# Side-chain replacements in a nanobody against a bacterial XRE family transcriptional regulator

Target, an XRE family transcriptional regulator: MIRIPSNRTPPHPGEMLLEEFLIPMNLTQRDLADAIHVPYQHINGIVNGRCNITPSTALRLPKFFGMSADFWMNVQVRWDSFYEILDKN

Starting nanobody (numbered sequentially, not by an antibody scheme): EVQLQASGGGLVQAGGSLRLSCAASGSISSIKMMAWYRQSPGKERELVAKSINDFKSYADSVKGRFTISNDAAKNTVDLQMNSLKPEDTAVYYCNALVMSYSGTSVSWENVWGQGTQVTVSS

Here is the predicted structure of the unmutated complex.
């Protein structure tokens, strides 16, 4: 079984979305869902770690937040790579 | 650095209208949200309206009466206030939320304009 190190893990993309974007911007998950034209349950699923960011959502988030398209990819890569490195060790 | 300048406040009779304007200058490409807040004496500052690109959101107490709009050419955000009520009396503040990020590290800064008094008399 792969063990997560005791030091801080990189944030899951859903945690990043909630804690570093929605909360500081005072946006609800429903606000975001409405703004980018996806179902609320999709945003809620991402935030709670029940589903991945879809390609459609991955294109819409950077547009809405006014940021580089690769930001969300980098968040996902850091999360996936953290577990991949632990798995190989 | 981002600076905000608000204008347009004043005294108006109930049922009247006012238009507030907020001009942004400086590193404006870093601004990701513009908003209007208000604060009555003895109360906490409350969100009135916010604008993120085409997305706009309003406090329930002002829906249908207030409209937030932005002009990218002038780097302004305005608040059109119609059907004003005495309870709308407050100091109104323009706010910009400024984002910076590097890799996957994100930070936000709130920038505030000077308040402008709106007084609605009966």
């Amino acid at each position: 079984m792969i063990r997560i190190p005791s030091n801080r893990t990189p944030p899951h993309p859903g945690e990043m979305l909630l804690e570093e974007f929605l909360i500081p911007m005072n946006l609800t998950q429903r606000d975001l869902a409405d703004a980018i034209h996806v179902p609320y349950q999709h945003i809620n699923g991402i935030v709670n770690g029940r589903c991945n960011i879809t390609p459609s959502t991955a294109l819409r988030l950077p547009k809405f937040f006014g940021m580089s398209a690769d930001f969300w990819m980098n968040v996902q890569v850091r999360w996936d790579s953290f577990y991949e490195i632990l798995d190989k060790n | 650095e981002v600076q905000l300048q608000a204008s347009g406040g004043g005294l108006v009779q109930a049922g009247g209208s006012l238009r507030l304007s907020c001009a942004a200058s400086g590193s404006i490409s870093s601004i990701k949200m513009m908003a209007w807040y208000r604060q009555s004496p003895g109360k906490e500052r409350e969100l009135v309206a916010k604008s993120i690109n085409d997305f706009k959101s309003y406090a329930d107490s002002v829906k249908g009466r207030f409209t937030i709009s932005n002009d990218a050419a002038k780097n302004t955000v305005d608040l059109q206030m119609n059907s004003l009520k005495p309870e709308d009396t407050a100091v109104y503040y323009c706010n910009a939320l400024v984002m910076s990020y590097s890799g996957t590290s994100v930070s936000w800064e709130n920038v505030w304009g000077q308040g402008t008094q709106v007084t609605v008399s009966s």

All structures and outcomes below are computed predictions, and none was measured experimentally.

## 1. I52→T and Y101→F

With I52→T in CDR2 and Y101→F in CDR3, the modelled interface deteriorated sharply from the starting design, which remained the template (the best design so far). I52 had rested against target M25, L27 and F64, while Y101 had contacted M67 and F71 and hydrogen-bonded to the S68 backbone. The mutant could not be placed reliably, so neither replacement could be singled out.

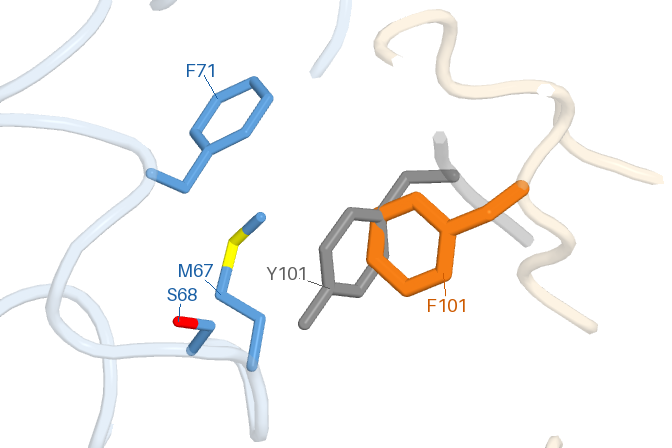
Y101→F beside target M67, S68 and F71, with old side chains in gray, new ones in orange and target residues in blue. Only one of the repeated predictions is pictured each time, with dashes for its possible hydrogen bonds; only those that persist from model to model count as bonds in the text.

## 2. T104→L and V106→M

The CDR3 replacements T104→L and V106→M were disfavored by the calculation. Leucine still touched target V75 and R78 but lost threonine's contact with N74 and its hydrogen bond to R78. Methionine kept target F21 and F71 and reached E20. Binder Y101 also lost its bond to the S68 backbone, and the added bulk apparently did not repay these polar losses.

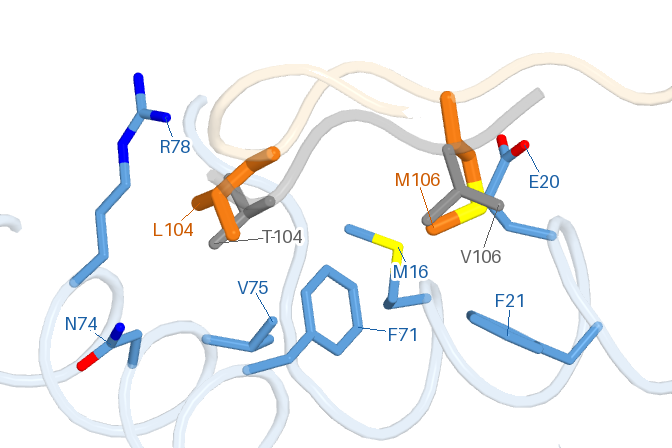
T104→L and V106→M with target E20, F21, F71, N74, V75 and R78.

## 3. K32→I and K50→N

Computed binding went down with K32→I in CDR1 and K50→N in CDR2. The lysines had donated hydrogen bonds to the target backbone at G66 and N26, respectively. Isoleucine has no side-chain donor and asparagine has less reach, which may have mattered, but the mutant's position was too uncertain to tell.

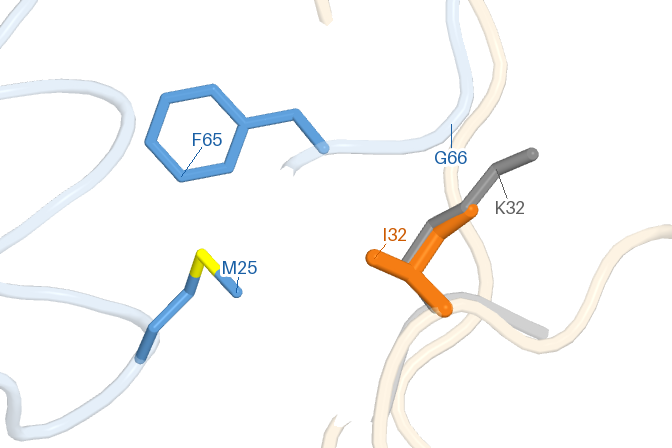
K32→I near target M25, F65 and G66.

## 4. Y101→V and T104→D

The mutant carrying Y101→V and T104→D came out behind in the prediction. Neither new residue kept a lasting contact, so CDR3 gave up its interactions from these positions with target M67, S68, F71, N74, V75 and R78. A new salt bridge between binder K50 and target D31 was evidently insufficient compensation.

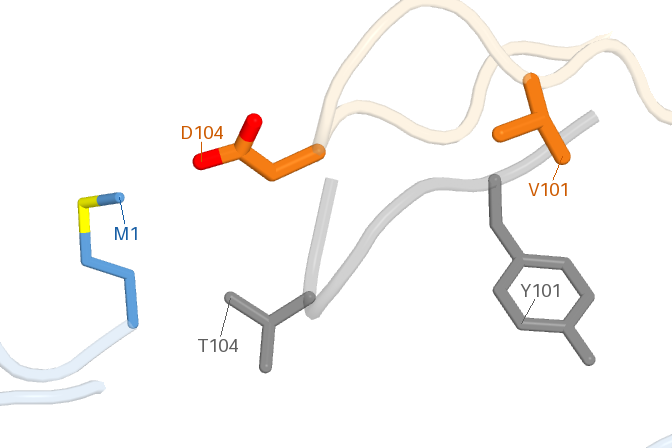
Y101→V and T104→D with target M1, the old binder overlaid on the new pose.

## 5. K32→R and M33→Q

With K32→R and M33→Q in CDR1, the modelled interface improved, and this mutant became the template. Arginine hydrogen-bonded to the target backbone at F65 as well as G66, as its branched guanidinium group allows. Glutamine only grazed target M25, which methionine had packed against, but binder K50 gained a bond to the M25 backbone. These backbone bonds probably outweighed the reduced packing, which included the contact between binder F55 and target F64.

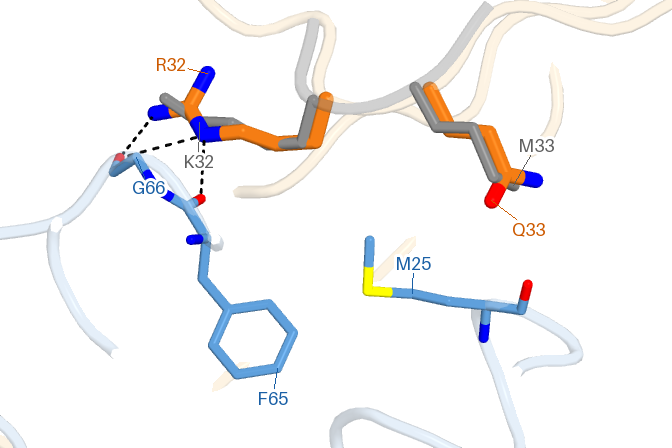
K32→R and M33→Q with target M25, F65 and G66.

## 6. R32→Q and Q33→M

Combining R32→Q with the reversion Q33→M gave what was expected to be a weaker binder. Methionine recovered its packing on target M25, but the shorter, neutral Q32 scarcely reached F65 and G66. This suggested that the backbone bonds were worth more than that packing, although the replacements were not separated.

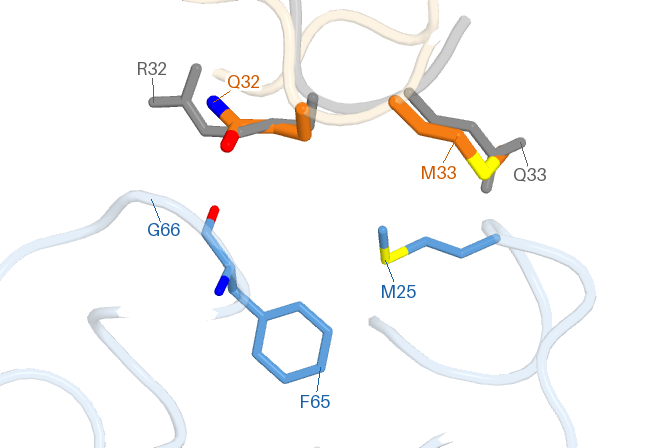
R32→Q and Q33→M with target M25, F65 and G66.

## 7. I52→G and Y101→H

For I52→G with Y101→H, computed binding fell steeply, and no dependable binding arrangement emerged. Glycine removed the side chain that had covered target M25, L27 and F64. Histidine offered a smaller, more polar ring for M67 and F71. Either could have been responsible.

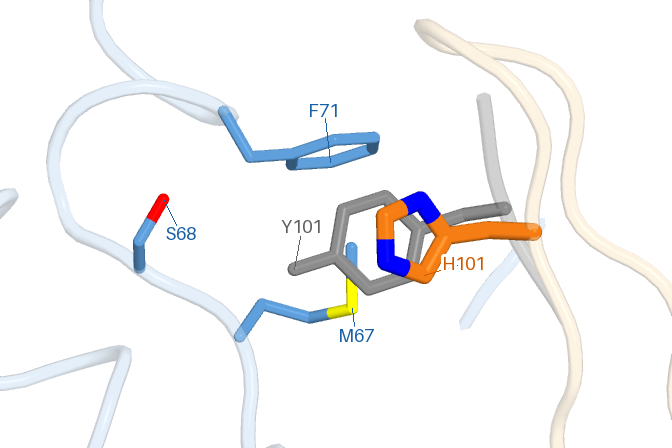
Y101→H beside target M67, S68 and F71.

## 8. W108→V

The single CDR3 replacement W108→V was disfavored by the calculation. Tryptophan had spread across target F21, P24 and M25 and hydrogen-bonded to the E20 backbone, whereas valine merely brushed E20 and P24. Binder M99 shifted from target M67 to F21, and Y101 lost its S68 backbone bond, hinting that the indole also held the loop in place.

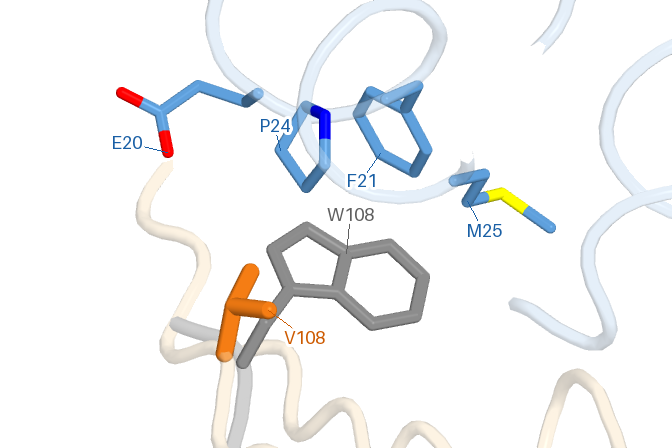
W108→V with target E20, F21, P24 and M25.

## 9. Q33→E and V106→Y

The Q33→E, V106→Y mutant came out far behind in the prediction. Like glutamine, E33 hardly touched target M25. Tyrosine left valine's site on target F21 and F71 to lie against M16 and hydrogen-bond to E20. Binder Y101 lost its S68 backbone bond, and N53 switched backbone partners from F64 to K63. The ring may have been too large, though the new charge could also have contributed.

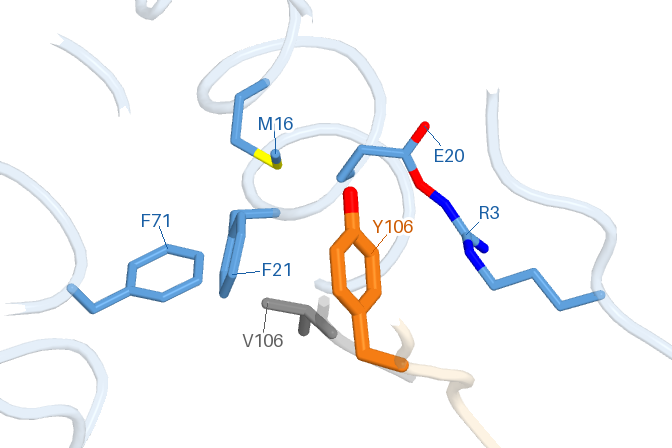
V106→Y with target M16, E20, F21 and F71.

## 10. W108→K

Computed binding went down with W108→K. Lysine formed a salt bridge with target E20 and still touched P24, but lost F21 and M25, while binder M99 and Y101 changed as in mutant 8. Together, these mutants suggested that the site needed a broad ring, for which an ion pair was no substitute.

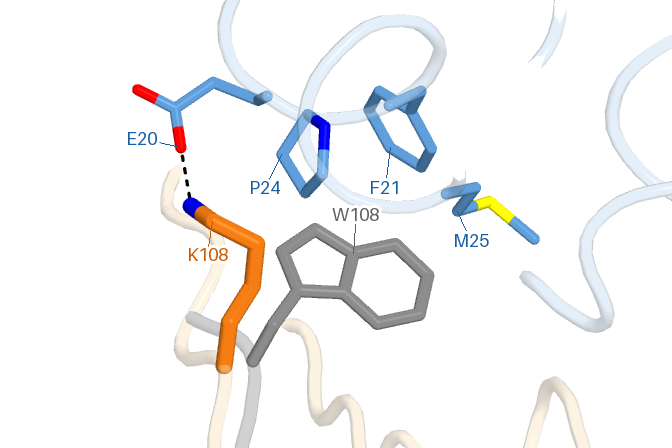
W108→K with target E20, F21, P24 and M25.

## 11. F55→H and G103→W

F55→H in CDR2 with G103→W in CDR3 left the prediction essentially level, and the template was kept. Histidine retained target A35 but lost L27 and D31. Where glycine had only skimmed target F71, tryptophan contacted and hydrogen-bonded to N74. A loss and a gain may have cancelled.

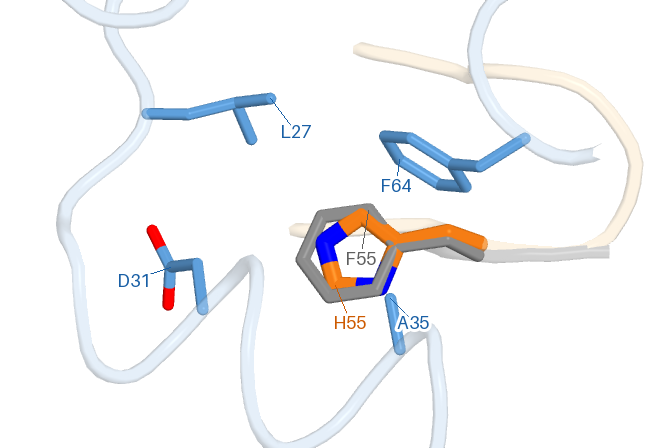
F55→H with target L27, D31, A35 and F64.

## 12. R32→E and F55→H

When R32→E accompanied F55→H, the modelled interface deteriorated severely. Glutamate touched target F65 but could not donate arginine's hydrogen bonds to the F65 and G66 backbone, and histidine contacted only D31. Comparison with mutant 11 pointed toward the charge reversal, although W103 might have masked a cost of histidine there.

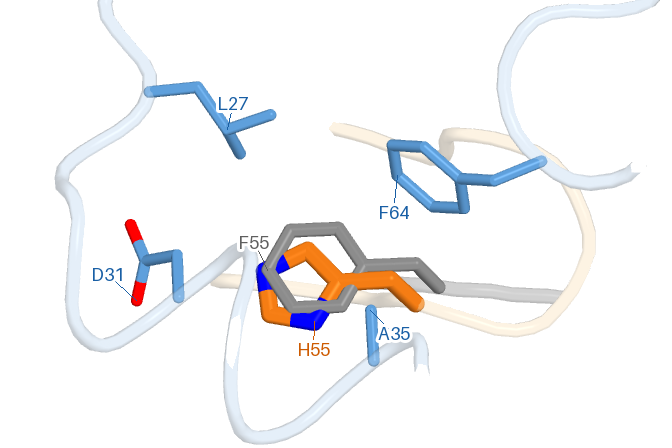
F55→H with target L27, D31, A35 and F64.

## 13. F55→N

F55→N alone was expected to make a weaker binder. Phenylalanine had lain across target L27, D31 and A35, whereas asparagine made only glancing contact with A35 and F64. A small polar side chain probably left too much of this patch uncovered.

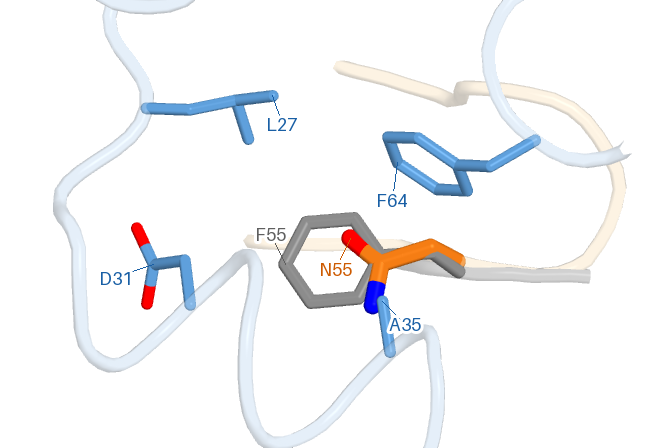
F55→N with target L27, D31, A35 and F64.

## 14. I52→L

The isomeric replacement I52→L came out behind in the prediction. Leucine kept target M25 and F64 but lost L27, and binder V106 moved from target F71 toward E20. With size and hydrophobicity conserved, the result suggested that isoleucine's β-branched shape fitted this site better.

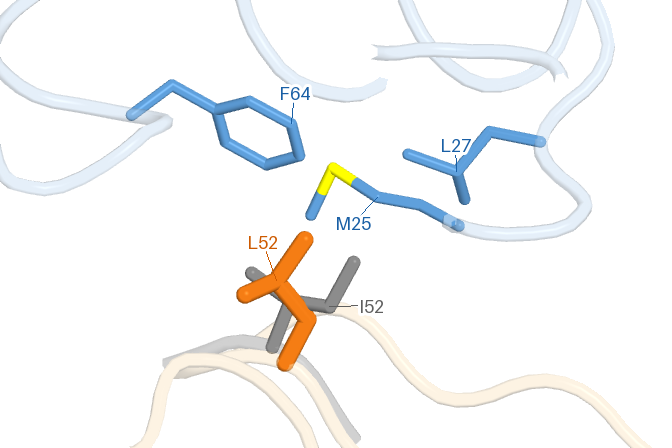
I52→L with target M25, L27 and F64.

## 15. F55→I and T104→D

With F55→I and T104→D, computed binding went down. Isoleucine contacted target A35 and F64 instead of spanning L27, D31 and A35, and binder I52 also lost L27. Aspartate formed a salt bridge with target R78 but gave up N74 and V75. As in mutant 10, an ion pair did not appear to offset lost packing.

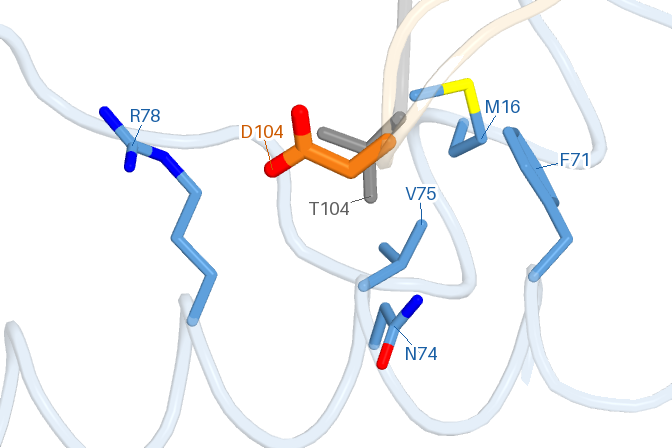
T104→D with target F71, N74, V75 and R78.

## 16. V106→R and W108→N

The pair V106→R and W108→N was strongly disfavored by the calculation, which could not settle on a binding position. The original residues had together covered target F21, P24, M25 and F71. Facing this largely nonpolar surface with a charge and a small amide was the likely cause.

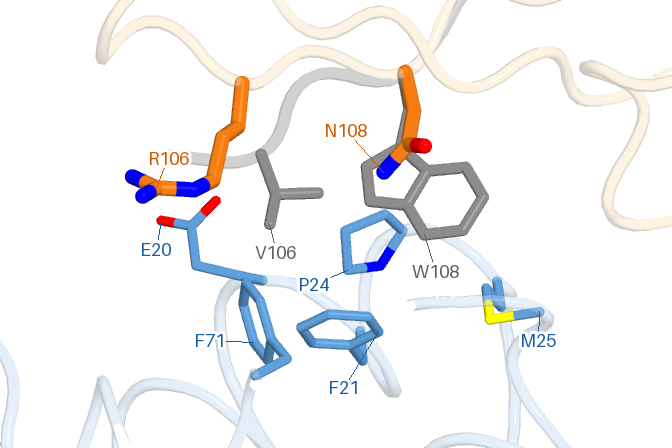
V106→R and W108→N, overlaid on the earlier design's pose, with target E20, F21, P24, M25 and F71.

## 17. V98→S and T104→F

After V98→S and T104→F in CDR3, computed binding went up, and both were carried into the new template. Position 98 had no persistent target contact before or after. Phenylalanine gave up the hydrogen bond to target R78 but packed against I2, F71, N74, V75 and R78. Binder V106 lost F71, and Y101 gained another bond to S68. The ring's wider coverage was the plausible explanation, but an indirect effect of serine was not excluded.

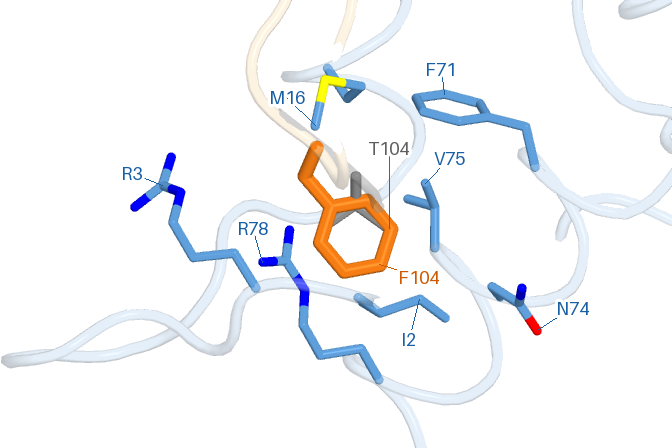
T104→F with target I2, F71, N74, V75 and R78.

## 18. F55→W

The F55→W mutant came out ahead in the prediction and became the template. Tryptophan preserved the packing on target L27, D31 and A35 and added a hydrogen bond to D34. The indole seemed to suit this partly acidic patch by combining a broad face with an NH donor.

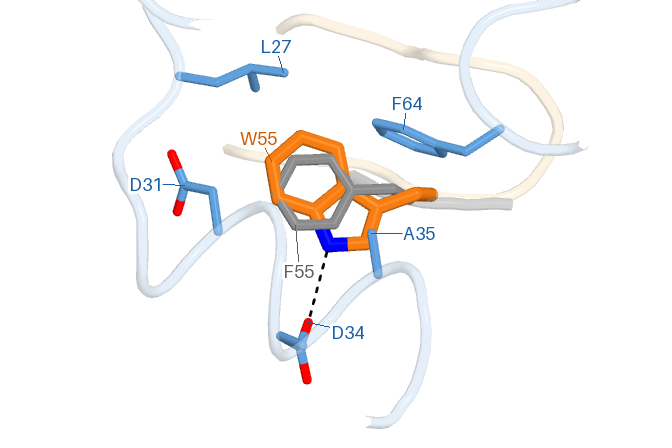
F55→W with target L27, D31, D34, A35 and F64.

## Final design and target preferences

Mutant 18 was the best overall, carrying K32→R, M33→Q, F55→W, V98→S and T104→F. It was expected to be a much stronger binder than the starting nanobody, although its interface was modelled with only moderate confidence.

Final nanobody: EVQLQASGGGLVQAGGSLRLSCAASGSISSIRQMAWYRQSPGKERELVAKSINDWKSYADSVKGRFTISNDAAKNTVDLQMNSLKPEDTAVYYCNALSMSYSGFSVSWENVWGQGTQVTVSS

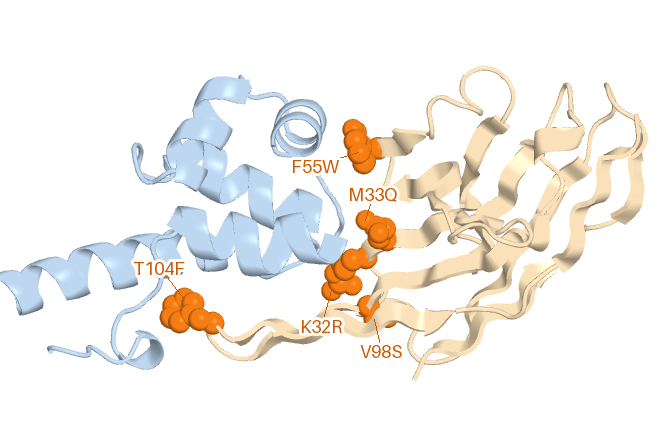
The final complex, with the target pale blue, the binder pale orange and side chains that differ from the start as orange spheres.

The predictions favored broad aromatic side chains on the target's helices: W108 over F21, P24 and M25, and W55 over L27, D31 and A35, each also forming a hydrogen bond. Smaller residues introduced alone at either position were disfavored. I52 suited target M25, L27 and F64 better than leucine did.

Evidence from paired replacements was less direct. It favored F104 over target F71, N74, V75 and R78, Y101 at M67, S68 and F71, and a compact V106 at F21. It also favored long, positive donors facing the target backbone, R32 at F65 and G66 and K50 at M25 and N26. Binder N53, L97 and M99 contacted target F64, M25 and M67, respectively, but were never varied.

The calculations argued against shrinking the aromatic anchors, removing the donors at positions 32 and 50, enlarging position 106, or trading packing for a salt bridge to target E20 or R78.